Researcher: The target is a GIY-YIG domain-containing protein from Bacillota: MRIFFFLGASGLFYVYIVECKDGTLYTGWTVDIEKRLTAHNRGKGAKYTRSRFPVVLKYLEQVASKPEAFQREYSIKQLTREQKYQLIAQSKSDQLT

The starting binder is an antibody Fv, numbered sequentially along each chain: VH: EVQLVQSGAEVKKPGSSVKVSCKASGYTFTDYIISWVRQAPGQGLEWMGEIYPGSDITYYAQKFQGRVTITADESTSTAYMELSSLRSEDTAVYYCARIDGYDNYPFDYWGQGTLVTVSS VL: NFMLTQPHSVSESPGKTVTISCTRSSGKISIPLLQWYQQRPGSAPTTVIYRGNNRPSGVPDRFSGSIDSSSNSASLTISGLKTEDEADYYCQSLDDSVNTYVFGGGTKLTVL

Predicted complex (target, then binder):
């Protein structure tokens, strides 16, 4: 398991999925996942999540660039709920080492 | 309401530097990306680089790598763009613009522009 | 690295429909990476279309965007043309190879 209490991993982008209070999923991107989750959970996040907090992080992926983040977020948003949970399951498998 | 207010016009000599400011108001400064775009007279738009305030992560267009420095001051909600080793072809209007960090709404607000004239 | 090619100018009468094209020279044109901006003389640009066909709040629904994969191009369509639509219009995409935003050369729309 890699712990990313960075300390300054400059230039990294994250694409994520949160599960909202109502069980629905929200996909976004950020450069600072801890700050982004805090904003969601204070009701100051995206329009969708403001009425559905608290949220729980279910998926986190690092990408190397903003274009990759935009394209990856768009691709994940096109997935069905079942497909998103398949992606979440794969990410948990990757964390077991 | 969201506003991006830039510093005033500047006249510079070749070889010098210019630093343009962009003061943000009406939103949480550290939640949004600030990009810099320039426009030479009678020409199109050209992206220069951007900063993620709060984290201070920056990205620069390859053309400007080594000459441009973009910074942000959270305490004043102000971004800065400094361009060094100025040439006559750097004469342009320089804009700052915001990217919506939550809904991926690129360049949703623009500053008024800052004319930088480089002449001897 | 690629270019976005736009016609230099277009003109049309009030009430009519105009279409401004934007053709990508290499690599595939992509919906999440395509925007359109309006710039009136002496003013900063404003976004009229983002991610291929989405309108920001406050942009009239007579502005629309589309993408044609077969010609590797995007189009901005303005119906019900008004004199206030007279402006320069820029398409924009992102160059994956050098991580740089690329703007089209701009199209001057004249409303006669």
């Amino acid at each position: 398991m890699r712990i990313f209490f960075f300390l300054g991993a400059s230039g990294l982008f994250y694409v994520y999925i949160v599960e909202c209070k109502d069980g629905t999923l929200y996909t976004g991107w950020t450069v600072d996942i801890e700050k982004r989750l805090t904003a969601h959970n204070r009701g100051k996040g995206a329009k969708y999540t403001r009425s559905r907090f608290p949220v729980v992080l279910k998926y986190l992926e690092q990408v190397a660039s903003k274009p990759e983040a935009f394209q990856r977020e768009y691709s994940i948003k096109q997935l069905t709920r079942e497909q998103k949970y398949q992606l979440i399951a794969q990410s948990k498998s990757d964390q077991l080492t | 309401e969201v506003q991006l207010v830039q510093s005033g016009a500047e006249v510079k000599k070749p070889g010098s530097s210019v630093k343009v400011s962009c003061k943000a108001s009406g939103y949480t400064f550290t939640d949004y990306i600030i990009s810099w775009v320039r426009q030479a007279p009678g020409q199109g738009l050209e992206w220069m680089g951007e900063i993620y305030p709060g984290s201070d992560i920056t990205y620069y267009a390859q053309k400007f790598q080594g000459r441009v420095t973009i910074t942000a001051d959270e305490s004043t909600s102000t971004a800065y763009m400094e361009l060094s080793s100025l040439r006559s072809e750097d004469t342009a209007v320089y804009y700052c613009a915001r990217i919506d960090g939550y809904d991926n709404y690129p360049f949703d607000y623009w500053g008024q522009g800052t004319l930088v004239t480089v002449s001897s | 690295n690629f270019m976005l090619t736009q016609p230099h100018s277009v003109s049309e009468s009030p009430g009519k429909t105009v279409t401004i094209s934007c053709t990508r020279s290499s690599g595939k044109i992509s919906i999440p990476l395509l925007q359109w901006y309006q710039q009136r003389p002496g003013s900063a640009p404003t976004t009229v279309i983002y991610r291929g066909n989405n309108r920001p709040s406050g942009v009239p629904d007579r502005f629309s965007g589309s993408i044609d994969s077969s010609s590797n191009s995007a189009s901005l369509t303005i119906s019900g043309l008004k004199t206030e639509d007279e402006a320069d219009y820029y398409c924009q995409s992102l160059d994956d190879s050098v991580n740089t935003y690329v703007f089209g050369g701009g199209t001057k729309l004249t409303v006669l």

How does it sit?

Modeller: VH Ile33 lies against target Trp29, VH Tyr52 against target Phe13 and Val31, and VH Tyr102 beside target Arg36. VH Glu50 forms a salt bridge with target Lys66, and the VL loops cover the helix running from there to Lys77. All structures and outcomes here are computed predictions, not measurements.

Researcher: What does VH Y59L do? The tyrosine only grazes target Phe13.

Modeller: It ranks about level with the start, which remains the incumbent. Leucine finds no lasting contact, but there was probably little to lose.

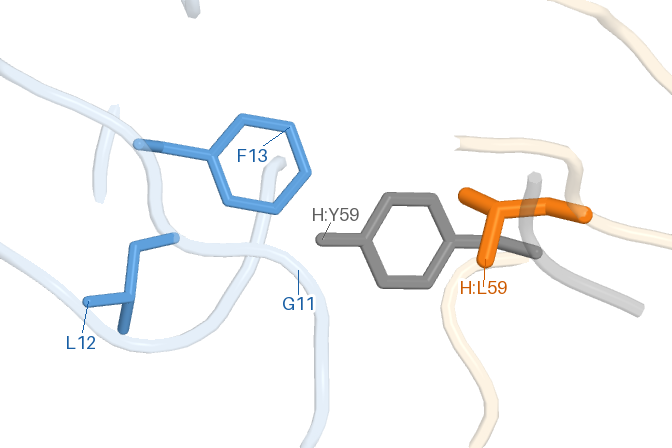
VH Y59L, with the old side chain gray, the new one orange, and target Gly11, Leu12 and Phe13 blue. Here and below, any dashes link polar atoms that lie close in one sampled model; the text follows the consensus of the predictions, so the two can differ.

Researcher: And VL L94F, where leucine rests on target Pro67?

Modeller: This mutant ranks lower and cannot be placed reliably on the target. The ring may be too bulky there.

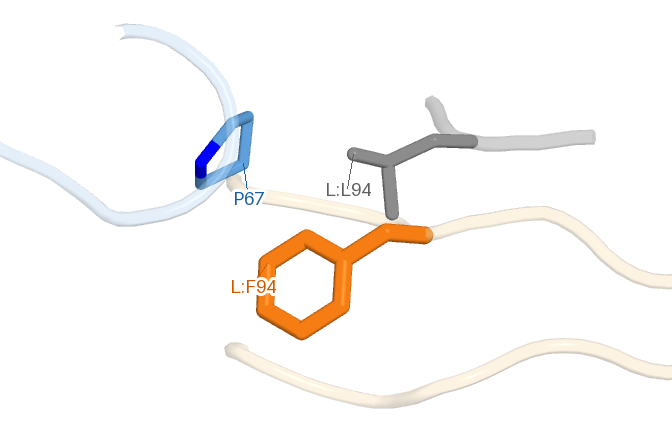
VL L94F beside target Pro67.

Researcher: VL I31V shortens a side chain touching target Tyr74.

Modeller: The ranking hardly moves, so isoleucine stays. Valine still reaches Tyr74, suggesting that either branched side chain serves.

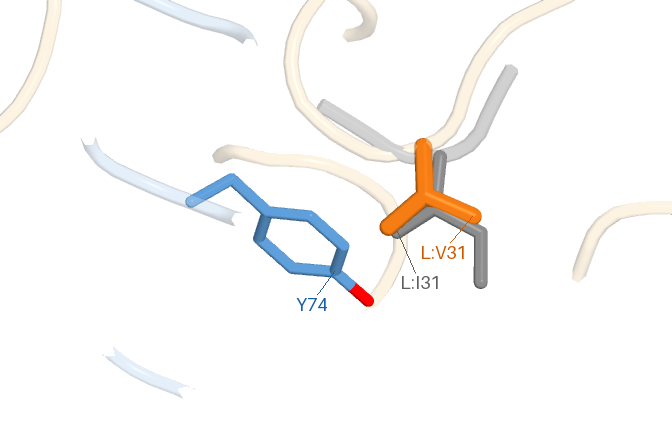
VL I31V beside target Tyr74.

Researcher: What about VH Y52W/N104L? Tyr52 meets target Phe13 and Val31, while Asn104 hydrogen-bonds to target Glu73.

Modeller: The pair is predicted to destabilize the complex, and no dependable arrangement emerges. Tryptophan might crowd its neighbours, and leucine's side chain cannot hydrogen-bond; either could be responsible.

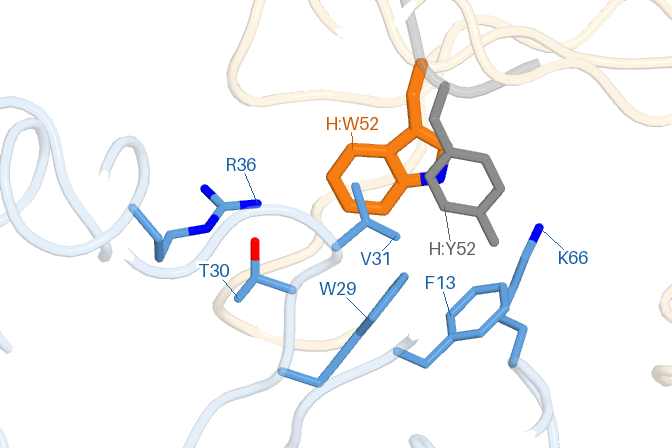
VH Y52W among target Phe13, Trp29, Thr30, Val31, Arg36 and Lys66.

Researcher: VH Y59F/Y102F removes two hydroxyls. Tyr59 skims target Phe13; Tyr102 contacts target Arg36, Gly45 and Ala46, with a backbone hydrogen bond to target Tyr26.

Modeller: It ranks higher and becomes the incumbent. Phe59 settles against Phe13, while Phe102 keeps the old contacts and adds target Ala39 and His40. VH Asp31 also gains a salt bridge to target Arg42. The less polar rings may fit more snugly, though neither replacement can be credited alone.

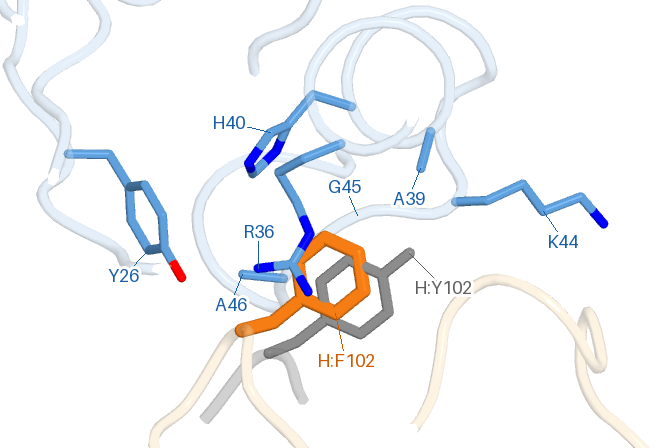
VH Y102F among target Tyr26, Arg36, Ala39, His40, Lys44, Gly45 and Ala46.

Researcher: How does VH G101R/VL R51E fare? The glycine brushes target Trp29 and Arg36; the arginine forms a salt bridge with target Glu73 and leans on Tyr74.

Modeller: It ranks far lower, with its placement uncertain. Plausibly each new charge meets a like one, arginine near Arg36 and glutamate near Glu73, but their effects cannot be separated.

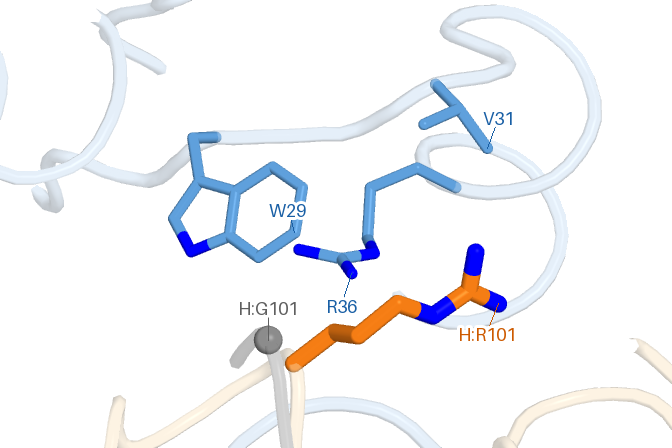
VH G101R near target Trp29, Val31 and Arg36.

Researcher: Take VH I99E. The isoleucine scarcely reaches target Lys66.

Modeller: This replacement is predicted to stabilize the complex greatly, and it joins the incumbent. Glu99 forms a salt bridge with Lys66, and VH Thr30 gains a hydrogen bond to target Lys35. Giving Lys66 another acidic partner is the likely benefit.

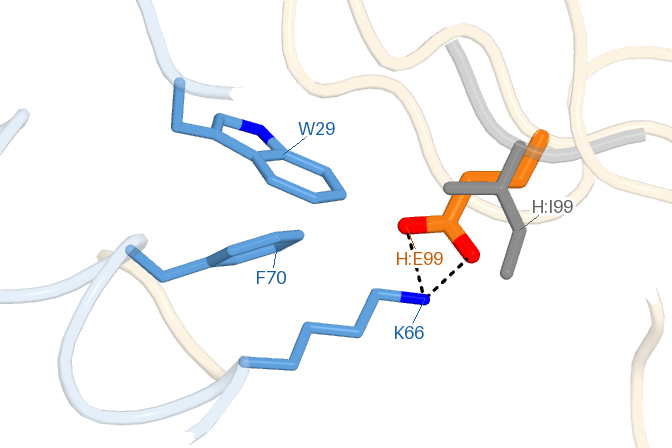
VH I99E near target Trp29, Lys66 and Phe70.

Researcher: And VH F102W? Phenylalanine sits against target Arg36, Ala39, His40, Gly45 and Ala46, its backbone bonded to Tyr26.

Modeller: Tryptophan ranks lower. It keeps all those contacts, so they don't explain the drop, although VH Thr30 loses its hydrogen bond to target Lys35.

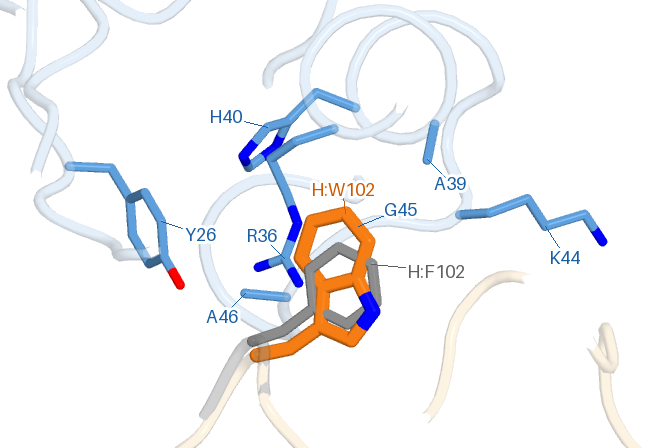
VH F102W among target Tyr26, Arg36, Ala39, His40, Lys44, Gly45 and Ala46.

Researcher: In VH T28V/D103I, the threonine lightly touches target Arg42 and the aspartate rests against target Ala46.

Modeller: Strong destabilization is predicted. Val28 only skims target Arg42 and Lys44, Ile103 has no consistent partner, and the bond from VH Thr30 to target Lys35 disappears. Removing an acid near target Lys47 may be the larger cost, but the pair leaves that open.

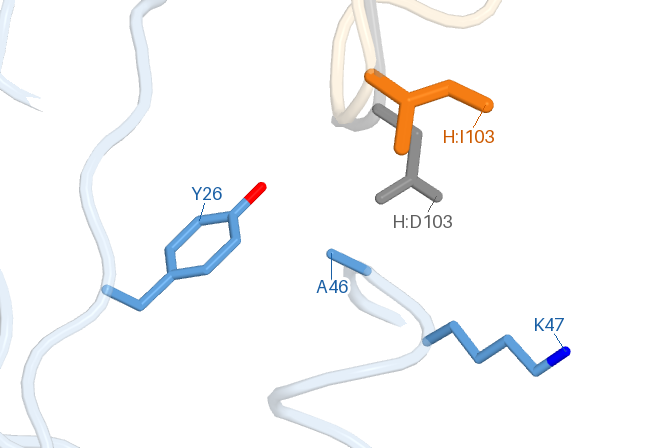
VH D103I near target Tyr26, Ala46 and Lys47.

Researcher: VH E99P replaces the glutamate paired with target Lys66. What follows?

Modeller: The mutant ranks far lower. Proline makes no sustained contact, and despite some new contacts elsewhere, VH Ile33 and Gly101 let go of target Trp29, and VH Thr30 of target Lys35. The missing salt bridge probably matters, and proline may also reshape the loop.

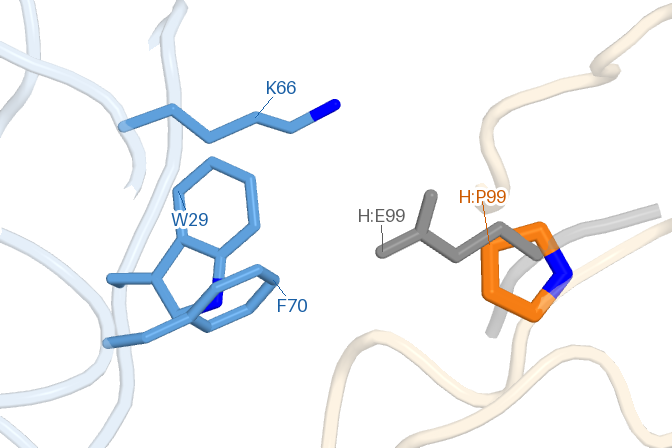
VH E99P near target Trp29, Lys66 and Phe70.

Researcher: Consider VH F102G/VL D96W. The ring occupies the patch around target Arg36 and Ala46; the aspartate grazes target Pro67 and Gln71.

Modeller: Together they rank far below the incumbent. Gly102 retains only the backbone bond to target Tyr26, and VH Thr30 loses its bond to target Lys35. Trp96 does lie against Pro67 and Gln71, apparently without making up for the missing ring.

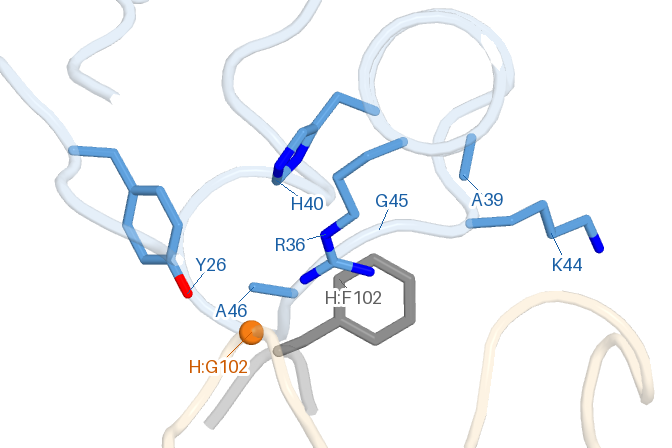
VH F102G among target Tyr26, Arg36, Ala39, His40, Lys44, Gly45 and Ala46.

Researcher: What of VH S55D, where serine just reaches target Asp32?

Modeller: It ranks higher and is carried forward. Asp55 presses against the like-charged Asp32 but forms a salt bridge with target Lys35. That lysine also gains a hydrogen bond to the VH Pro53 backbone while losing one to VH Thr30. The attraction seems to outweigh the repulsion.

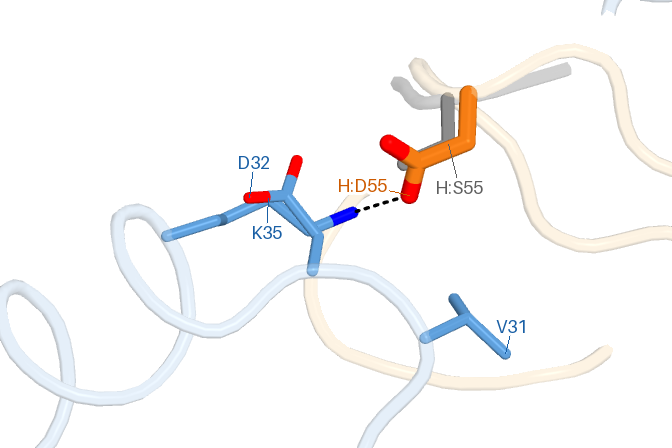
VH S55D near target Val31, Asp32 and Lys35.

Researcher: And VH I57R/F102W? Ile57 contacts target Val31, and Phe102 now meets target Tyr26, Arg36, Ala39, Gly45 and Ala46.

Modeller: This pair is predicted to destabilize the complex severely. Arg57 keeps Val31 and bonds to the backbone of target Gly11; Trp102 adds target His40 but loses the Tyr26 bond. Among other shifts, VH Ile33 and Tyr52 leave target Trp29, which may outweigh the gains. Tryptophan alone already ranks lower, so arginine's share is unclear.

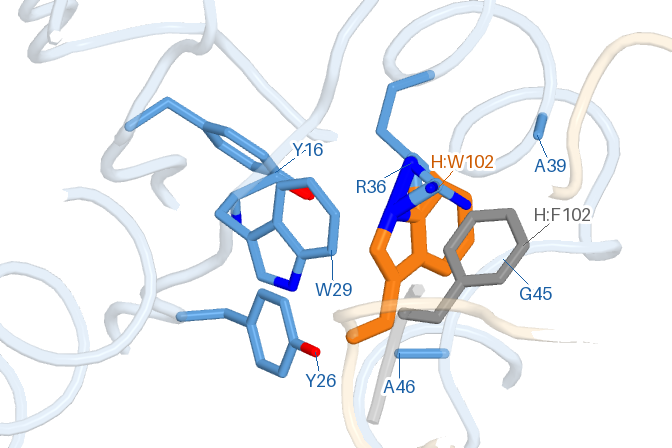
VH F102W among target Tyr16, Tyr26, Trp29, Arg36, Ala39, Gly45 and Ala46.

Researcher: VL P32G removes a proline lying against target Gln71 and Tyr74.

Modeller: The result is roughly a tie, and the incumbent stands. Glycine holds no contact, VL Ser30 loses its bond to Gln71, and VL Ile31 leaves Tyr74. This edge of the interface seems to contribute little.

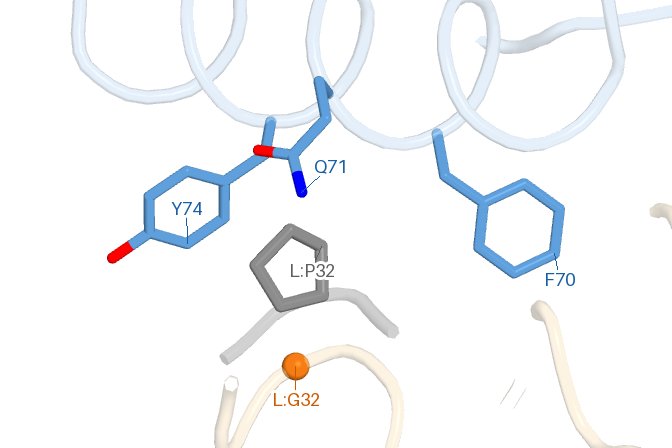
VL P32G near target Phe70, Gln71 and Tyr74.

Researcher: How about VH Y52L? The tyrosine now rests on target Trp29 and Val31.

Modeller: Leucine ranks lower. It touches target Val31 and Lys35 but not Trp29, which VH Ile33 also loses as contacts shift elsewhere. Tyrosine's particular size and flat shape may suit this surface better.

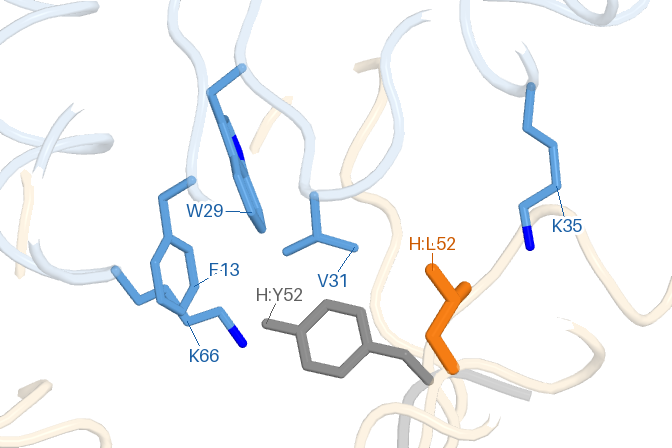
VH Y52L among target Phe13, Trp29, Val31, Lys35 and Lys66.

Researcher: VL N99D changes an asparagine that touches target Phe13 and hydrogen-bonds to the backbone of target Lys66.

Modeller: The ranking is essentially unchanged, so asparagine stays. Aspartate only brushes target Phe13, Lys66 and Pro67, suggesting that the bond is dispensable.

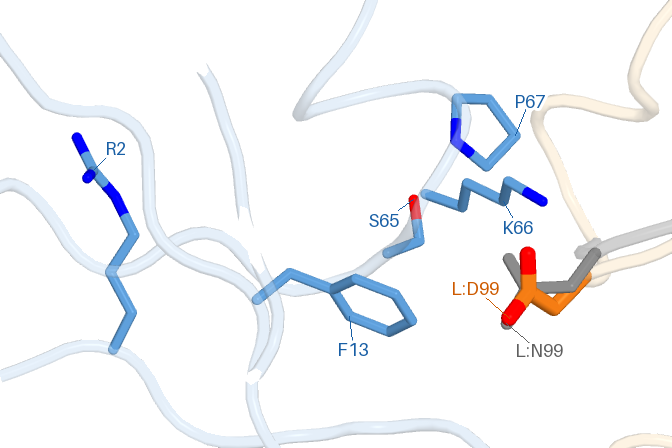
VL N99D among target Arg2, Phe13, Ser65, Lys66 and Pro67.

Researcher: Which design ranks highest overall?

Modeller: The one carrying VH S55D/Y59F/I99E/Y102F, which ranks far above the start and has a confidently predicted interface: VH: EVQLVQSGAEVKKPGSSVKVSCKASGYTFTDYIISWVRQAPGQGLEWMGEIYPGDDITFYAQKFQGRVTITADESTSTAYMELSSLRSEDTAVYYCAREDGFDNYPFDYWGQGTLVTVSS VL: NFMLTQPHSVSESPGKTVTISCTRSSGKISIPLLQWYQQRPGSAPTTVIYRGNNRPSGVPDRFSGSIDSSSNSASLTISGLKTEDEADYYCQSLDDSVNTYVFGGGTKLTVL

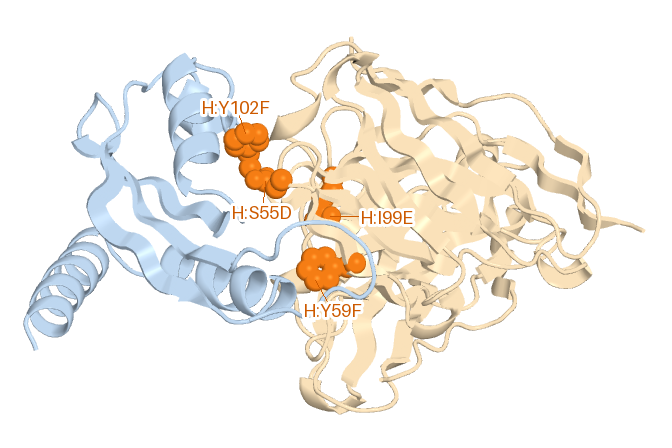
The whole final complex, with the target pale blue, the binder pale orange and side chains that differ from the start as orange spheres.

Researcher: So what does this target want from a binder?

Modeller: The predictions most clearly favor acids facing its lysines: VH Glu99 joining VH Glu50 at target Lys66, and VH Asp55 at target Lys35. They also favor well-sized rings, with phenylalanine over tryptophan at VH 102 against target Arg36 and Ala39, and tyrosine at VH 52 over target Trp29 and Val31. Leucine suits VL 94 beside target Pro67. Support for VH Phe59, Gly101, Asp103 and Asn104 comes only from paired replacements, while VL 31, 32 and 99 tolerate the changes tried.

They argue against extra bulk at VL 94 or VH 102, proline or isoleucine at VH 99, and changes that uncover target Trp29. Less certainly, they disfavor stripping the ring from VH 102 or placing like charges beside target Arg36 and Glu73.